# Side-chain swaps in a minibinder against a DinB-like protein

The surface that the binder covered on its target, a bacterial DinB-like domain-containing protein, was built from loops, the faces of several helices and a short stretch of strand. It combined a patch of prolines and phenylalanines with a group of histidines and scattered acidic and basic side chains. The binder was a 64-residue miniprotein with three helices.

Target sequence: MAGRNATASNAEAPQFPVGPFVPEDNYGPQRREEVIAEVVHAPAALRTSVRGLAPAQLEARYRNWTIRQIVHHIADSHLNAFIRFKLALTEDRPTIKPYDEGRWVTLDDSRVADIEPTLALLEALHTRWVGVLRAMTPEQFARTYFHPEAREEVTLAEALSNYAWHGRHHTAQILWVRRHRLGLAD

Starting binder sequence: MESLREYIRRLKNSPGLQMYQEVLEQAERANAIVEAADAAGDGSEAANATRRELRTLLLQIMNL

This is the structural model for those sequences.
């Protein structure tokens, strides 16, 4: 019986540990504040998810990414998001520059670097980003940018909900590895 | 500029994106249907549902 190691398992990691993203782009002020609150709390949730992990434990994998790579990816992704918001707030339907996250995570700063500077960066970044979000009018949330690889026009409302999910998604991947690969409680 | 078909195929072949292979396979199938619908001028609700499905699948990966 695996009861003494009940949280550690050979289970395949799910595709979406908190479920897939469900697009949401037309919501009122109450729902908007709920989504912004997720962005407010995401850096602390991430820091909690890695608290107490030894350097060797950061090498445990969610499918093909290590916990270390997941942490650095969240910050890289949300840096890009912050820029895209400011572009869409200052330009009419700007084309954003996509990035190749699969190749970015192979760089040494993602593969081997200490996570603490990245956690601190994400906290500071989200402080500034929340300031931008809370100053936006409803009309500004309807502004868009163009994602040229997907050929998709994206409203800032939809982008906000995507990035709130994105933070939960990747933190949940780390929590899954803690439980199922490292045998640790949440 | 690469087509959406070429883009999805490139992502499917990326070792860095192995964790998303199931959704990329779904996106490839949905895109094939959308391409055929576009070529036929098909504006039906069924074709539009697949266009929305493709968009939703890509949103899982691209971090908009």
């Amino acid at each position: 019986m695996a009861g003494r190691n009940a949280t550690a398992s050979n289970a395949e990691a799910p595709q979406f540990p908190v479920g897939p993203f469900v697009p949401e782009d037309n919501y009122g002020p109450q729902r908007r504040e709920e989504v912004i609150a997720e962005v407010v709390h995401a850096p602390a949730a991430l820091r909690t998810s890695v608290r107490g992990l030894a350097p060797a434990q950061l090498e445990a994998r969610y499918r093909n990414w290590t916990i270390r790579q997941i942490v650095h990816h969240i910050a890289d992704s949300h840096l890009n998001a912050f820029i895209r918001f400011k572009l869409a707030l200052t330009e009419d339907r700007p084309t954003i520059k996509p990035y190749d996250e699969g190749r970015w995570v192979t760089l040494d700063d993602s593969r081997v670097a200490d996570i603490e500077p990245t956690l601190a960066l994400l906290e500071a970044l989200h402080t500034r980003w929340v300031g931008v979000l809370r100053a936006m009018t409803p009309e500004q949330f309807a502004r868009t940018y163009f994602h040229p690889e997907a050929r998709e026009e994206v409203t800032l409302a939809e982008a906000l909900s995507n990035y709130a999910w994105h933070g939960r998604h990747h933190t949940a991947q780390i929590l899954w590895v803690r439980r199922h690969r490292l045998g640790l409680a949440d | 500029m690469e087509s959406l078909r070429e883009y999805i195929r490139r992502l499917k072949n990326s070792p860095g994106l192995q964790m998303y292979q199931e959704v990329l396979e779904q996106a490839e199938r949905a895109n094939a249907i959308v391409e055929a619908a576009d070529a036929a001028g098909d504006g039906s609700e069924a074709a539009n549902a697949t266009r929305r499905e493709l968009r939703t699948l890509l949103l899982q990966i691209m971090n908009l």

All structures and binding outcomes described here came from computation, and none was measured experimentally. In each round, a script made one or two swaps in the working design, the best binder found up to that point, and the variant was compared with it.

## Round 1: serine 14 to aspartate

The first swap changed serine 14 to aspartate, in the loop after the binder's first helix, where the serine only grazed the target's Gly102. Predicted binding was stronger, and the variant became the working design.

The contacts did not explain the gain. Asp14 lay near the target's Asp100, a normally unfavorable pairing of like charges, and the binder's Arg10 lost its salt bridge to the target's Glu149. Aspartate often stabilizes turns, so it may have helped to shape the loop.

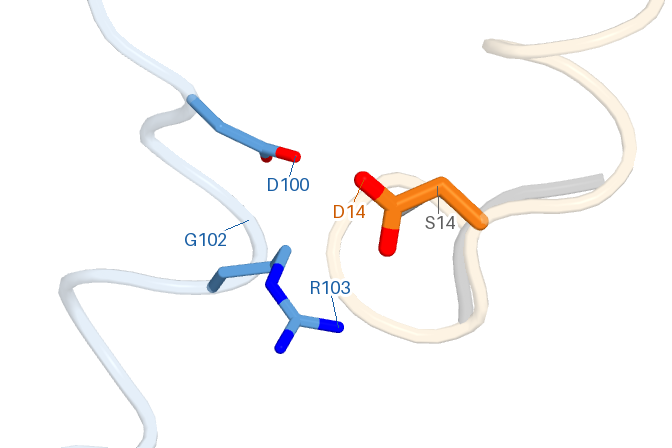
Serine 14 to aspartate beside the target's Asp100, Gly102 and Arg103, with the old side chain in gray, the new one in orange and target residues in blue. Each close-up shows one of several predicted models, with close polar atoms joined by dashes; the text follows the consensus of the predictions, so the two can differ.

## Round 2: glutamine 21 to arginine and glycine 43 to aspartate

Glutamine 21 to arginine, in the second helix, was paired with glycine 43 to aspartate, in the following loop. Neither original residue had a persistent contact with the target. The variant scored level with the working design and was set aside. Arg21 came near the like-charged Arg63 of the target, while Asp43 made no lasting contact, so neither offered an evident new attraction.

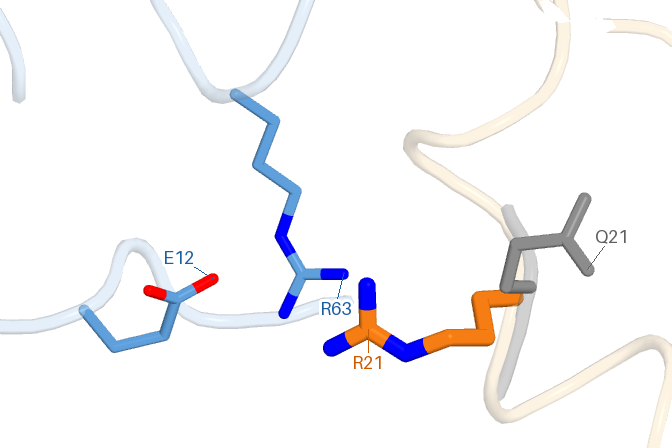
Glutamine 21 to arginine, with the target's Glu12 and Arg63.

## Round 3: leucine 24 to isoleucine and glutamine 26 to glutamate

Two second-helix residues without steady target contacts were changed together, leucine 24 to isoleucine and glutamine 26 to glutamate. The modelled interface improved, and both swaps were carried forward.

Neither new side chain engaged the target, although the binder's Thr56 regained packing against the target's Pro23 that had been lost in round 1. A small adjustment of the helical bundle was a possible cause, but neither swap could be credited alone.

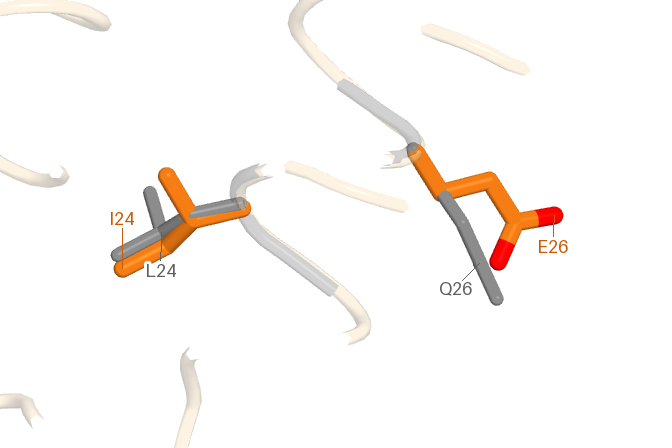
Leucine 24 to isoleucine and glutamine 26 to glutamate, with no target residue near enough to be drawn.

## Round 4: glutamine 21 to arginine

The swap of glutamine 21 to arginine was next made by itself, with the glutamine now brushing the target's Gln15. Predicted binding was essentially unchanged, and glutamine stayed. This time the arginine formed a salt bridge with the target's Glu12. Taken with round 2, this suggested a peripheral position where nearby charges of either sign mattered little.

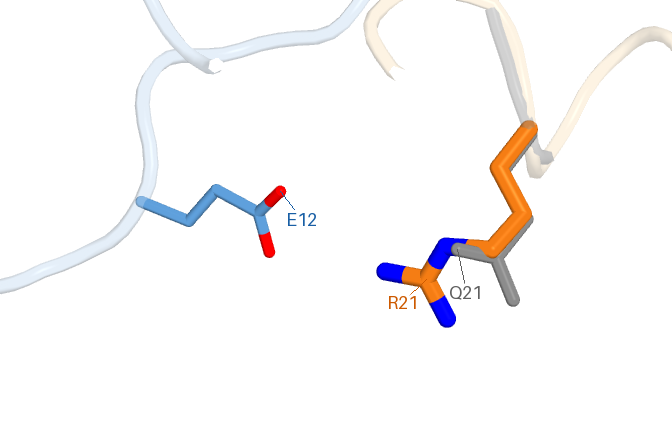
Glutamine 21 to arginine, with the target's Glu12.

## Round 5: glutamine 18 to serine

In the loop between the first two helices, the swap of glutamine 18 to serine shortened a side chain that rested against the target's Asn64. The variant scored about the same and was not kept. Ser18 hydrogen-bonded to that asparagine, so one modest contact had apparently replaced another.

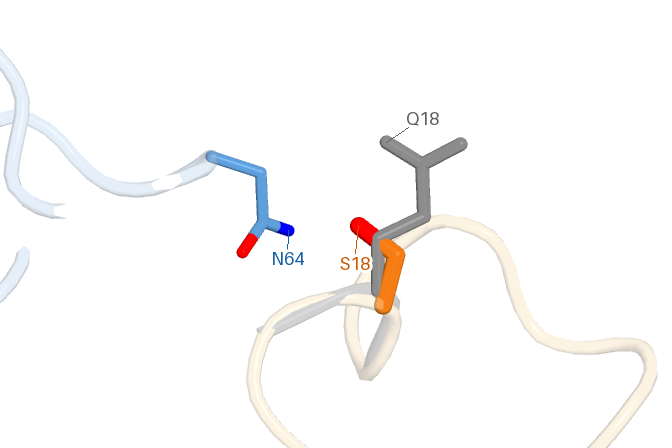
Glutamine 18 to serine, with the target's Asn64.

## Round 6: leucine 11 to lysine

The swap of leucine 11 to lysine placed a positive charge in the first helix, where the leucine had no regular partner on the target. The variant was expected to be a stronger binder and became the working design.

Lys11 formed a salt bridge with the target's Glu101, plausibly because its long, flexible side chain could reach an acid with which leucine could not pair. The binder's Leu4 and Tyr7 also gained packing against the target's Ala150, although Tyr7 gave up a hydrogen bond to Glu149. The benefit may therefore have included a reseating of the helix.

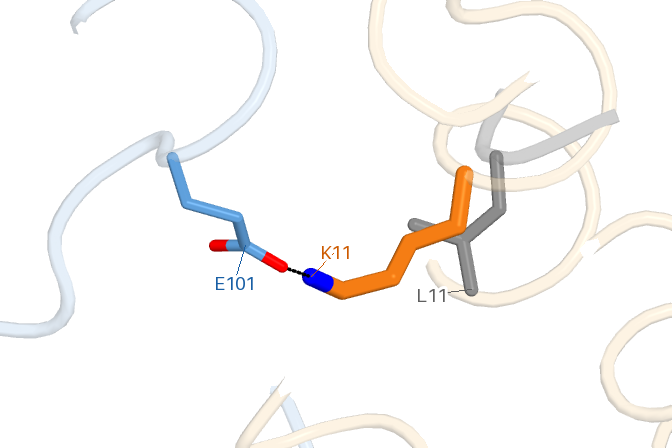
Leucine 11 to lysine, with the target's Glu101.

## Round 7: asparagine 63 to glutamate

Near the binder's C-terminus, this round changed asparagine 63 to glutamate. The asparagine hydrogen-bonded to the target's Asn162 and lay against Tyr163 and His166. The modelled interface held steady, and the working design was retained.

Glu63 made a salt bridge with the target's Arg84 and a hydrogen bond to Tyr163, but lacked the hydrogen bonds to Asn162. Elsewhere, the binder's Gln60 lost its packing on the target's Phe16 and Trp165. Gains and losses seemed to cancel.

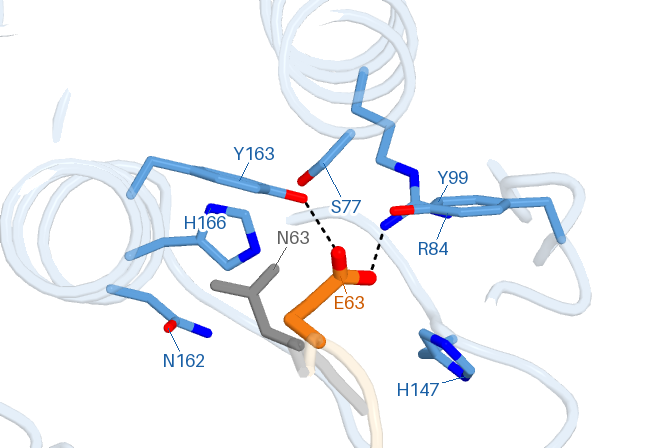
Asparagine 63 to glutamate, with target residues including Arg84, Asn162, Tyr163 and His166.

## Round 8: glutamate 2 to glutamine

The swap of glutamate 2 to glutamine neutralized an N-terminal residue that sat near the target's acidic Glu149 and made a backbone hydrogen bond to Arg151. Predicted binding hardly moved, so the swap was dropped. Gln2 kept the backbone bond and removed the like-charge pairing, which had probably cost little at a flexible chain end.

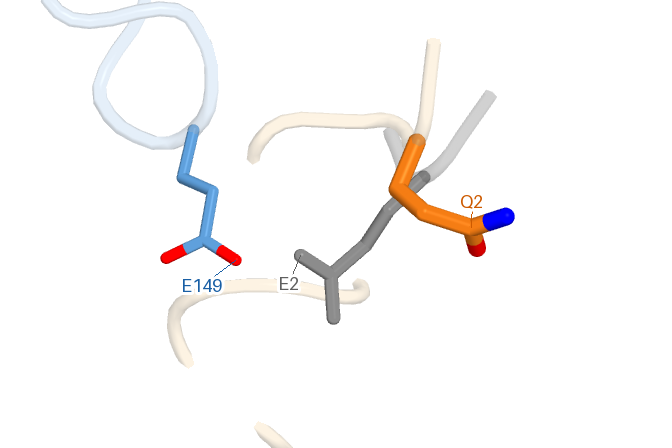
Glutamate 2 to glutamine, with the target's Glu149.

## Round 9: glutamate 22 to asparagine

In the second helix, the swap of glutamate 22 to asparagine replaced a residue that formed a salt bridge with the target's Arg63, packed against Gln15 and made a backbone hydrogen bond to it. The variant scored on a par with the working design and was not adopted. Asn22 preserved only the backbone bond, implying that the salt bridge had contributed little.

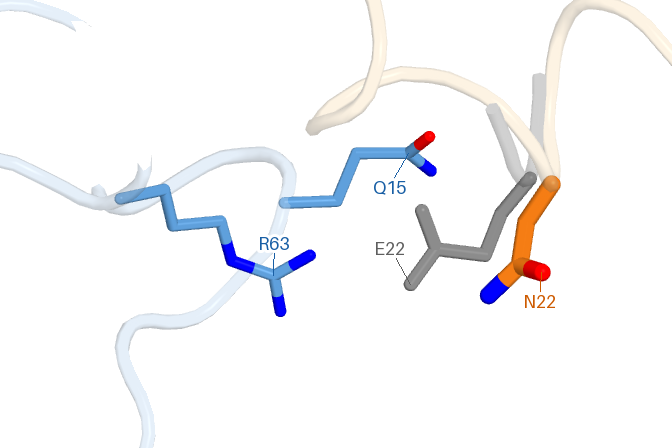
Glutamate 22 to asparagine, with the target's Gln15 and Arg63.

## Round 10: methionine 19 to glutamine and asparagine 63 to aspartate

This round combined methionine 19 to glutamine with asparagine 63 to aspartate. The methionine, in the loop after the first helix, packed against the target's Tyr62, Arg63 and Trp65, while the asparagine hydrogen-bonded to the target's Asn162. Predicted binding was comparable, and neither swap was kept.

Gln19 lost the aromatic packing but hydrogen-bonded to the target's Asn64 and Gln173. Asp63, like glutamate before it, exchanged the asparagine's bonds for a salt bridge with the target's Arg84. Both looked like even trades, though opposing effects could not be excluded.

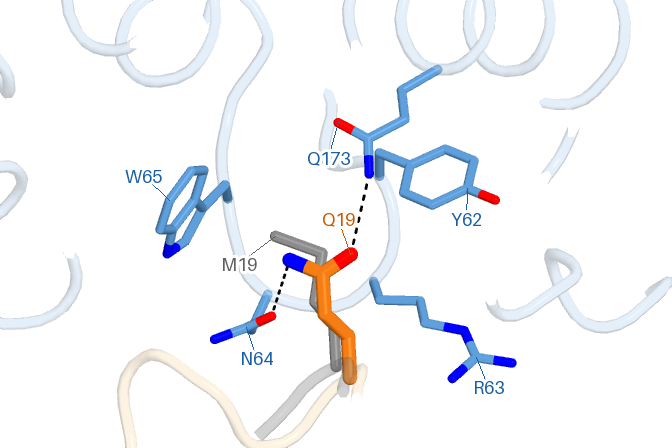
Methionine 19 to glutamine, with the target's Tyr62, Arg63, Asn64, Trp65 and Gln173.

## Round 11: leucine 17 to phenylalanine and glutamine 60 to asparagine

Leucine 17 to phenylalanine enlarged a loop residue lying against the target's Glu101 and Gly102. It came with glutamine 60 to asparagine, which shortened a third-helix residue nestled among the target's Phe16, Pro20, Phe21 and Trp165. The modelled interface deteriorated sharply, and both swaps were discarded.

Phe17 no longer touched Gly102, and Asn60 no longer reached Trp165, but both contacts disappeared in other rounds without penalty. The binder's Leu4 and Tyr7 also came away from the target's Ala150. A bulkier ring or a shorter amide may have disturbed the overall fit, but their effects could not be separated.

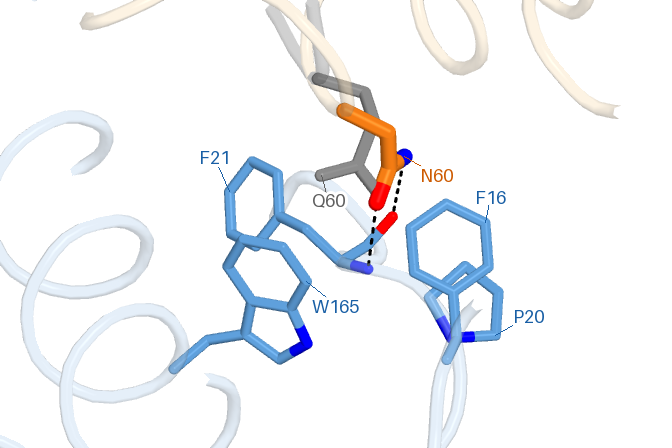
Glutamine 60 to asparagine, with the target's Phe16, Pro20, Phe21 and Trp165.

## Round 12: glutamate 22 to lysine

The swap of glutamate 22 to lysine reversed the charge of the residue that paired with the target's Arg63 and leaned on Gln15. The variant was expected to bind about as well as the working design, which stayed in place. Like asparagine, lysine kept only the backbone hydrogen bond to Gln15, further evidence that charge here was unimportant.

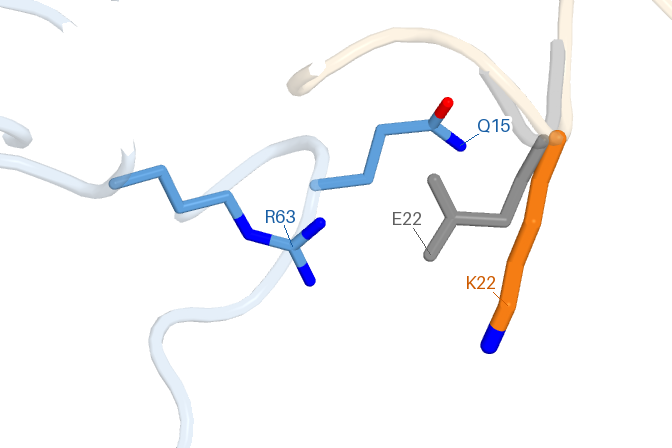
Glutamate 22 to lysine, with the target's Gln15 and Arg63.

## Round 13: arginine 52 to glutamate

In the third helix, the swap of arginine 52 to glutamate altered a residue with no sustained target contact. Predicted binding stayed much the same, and arginine was retained. Glu52 also stayed clear of the target, which probably accounted for the tolerance of either charge.

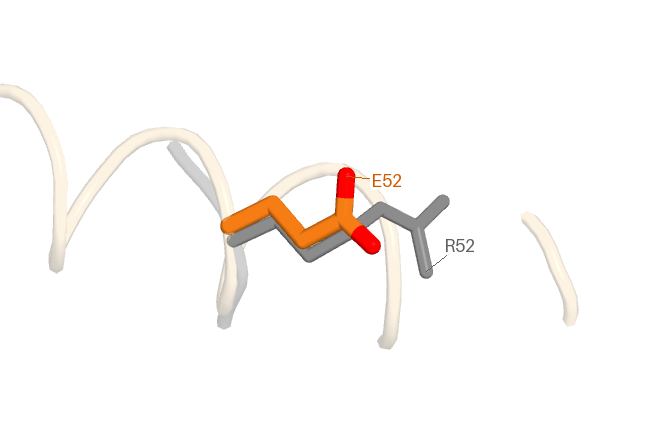
Arginine 52 to glutamate, with no target residue within drawing range.

## Round 14: glutamate 2 to isoleucine

The swap of glutamate 2 to isoleucine put a hydrophobic side chain where the acid had neighbored the target's Glu149 and bonded through its backbone to Arg151. The variant scored neither appreciably above nor below the working design and was set aside.

Ile2 packed against Glu149, and the binder's Met1 gained contacts with the target's Phe146, Pro148 and Arg151. The backbone bond survived, as it had with glutamine, suggesting that side-chain identity mattered little here.

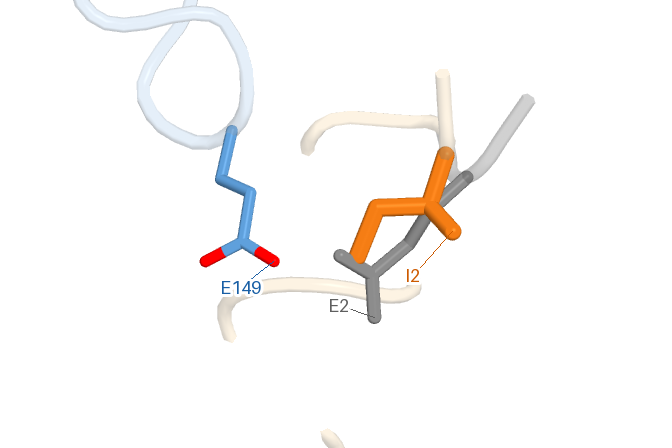
Glutamate 2 to isoleucine, with the target's Glu149.

## Round 15: tyrosine 20 to leucine and leucine 59 to alanine

Tyrosine 20 to leucine was combined with leucine 59 to alanine. The tyrosine, just before the second helix, packed against the target's Phe16 and His169 and hydrogen-bonded to His169 and Gln173. The leucine, in the third helix, covered the target's Phe21 and Pro23. Predicted binding was far weaker, and the variant was discarded.

The complex could not be modelled reliably, so no new contacts could be assigned. Leucine lacks tyrosine's ring and hydroxyl, and alanine would cover much less hydrophobic surface than leucine. Either loss, or both, could have unseated the binder.

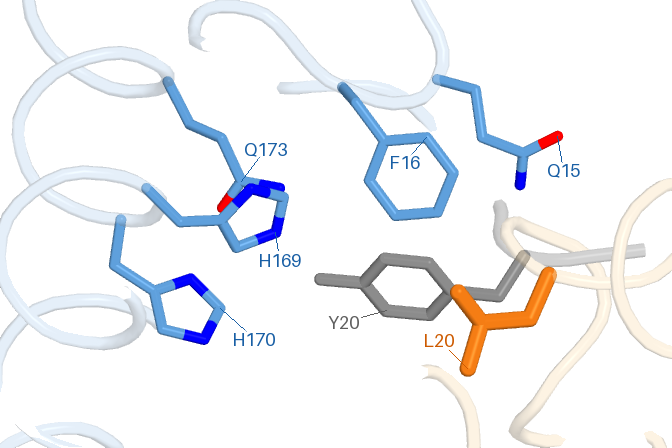
Tyrosine 20 to leucine, with the target's Gln15, Phe16, His169, His170 and Gln173.

## The final design

The best design overall was that of round 6, carrying leucine 11 to lysine, serine 14 to aspartate, leucine 24 to isoleucine and glutamine 26 to glutamate. Its predicted binding was much stronger than that of the starting design, and its interface was modelled with confidence.

Final binder sequence: MESLREYIRRKKNDPGLQMYQEVIEEAERANAIVEAADAAGDGSEAANATRRELRTLLLQIMNL

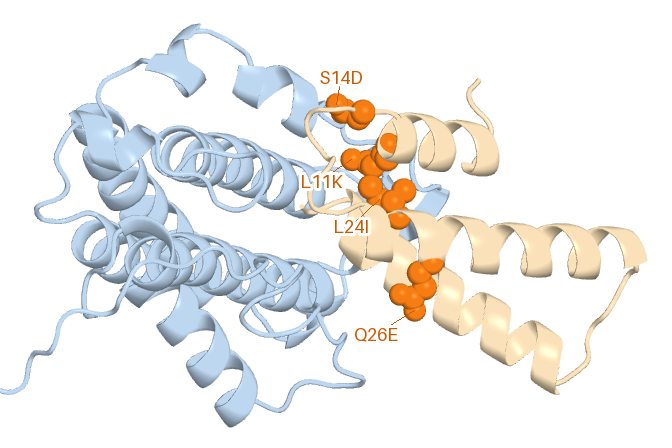
The whole final complex, with the target in pale blue, the binder in pale orange and the side chains that differ from the start as orange spheres.

## What the target wants from a binder

The predictions favored keeping the residues that fitted the target's aromatic and proline-rich surface: a hydrogen-bonding aromatic at binder position 20, a sizeable hydrophobic side chain at 59 and a long amide at 60. They also favored retaining leucine at 17, against the target's Glu101 and Gly102. These residues were changed only in pairs, so their individual importance remained uncertain. Other modelled supports, never varied, were the backbone of binder Pro15 and Gly16 at the target's Asn64, binder Arg55 with the target's Glu152 and Glu158, and binder Met62 against the target's His147 and Val154.

The clearest favored addition was a positive side chain at position 11, reaching the target's Glu101. Aspartate at 14 and the pairing of isoleucine at 24 with glutamate at 26 also improved predicted binding, perhaps indirectly. Positions 2, 18, 19, 21, 22, 43, 52 and 63 tolerated the alternatives tried, and a new salt bridge did not by itself ensure a gain. The changes to avoid, on these predictions, were shrinking positions 20 and 59 together, and enlarging 17 while shortening 60.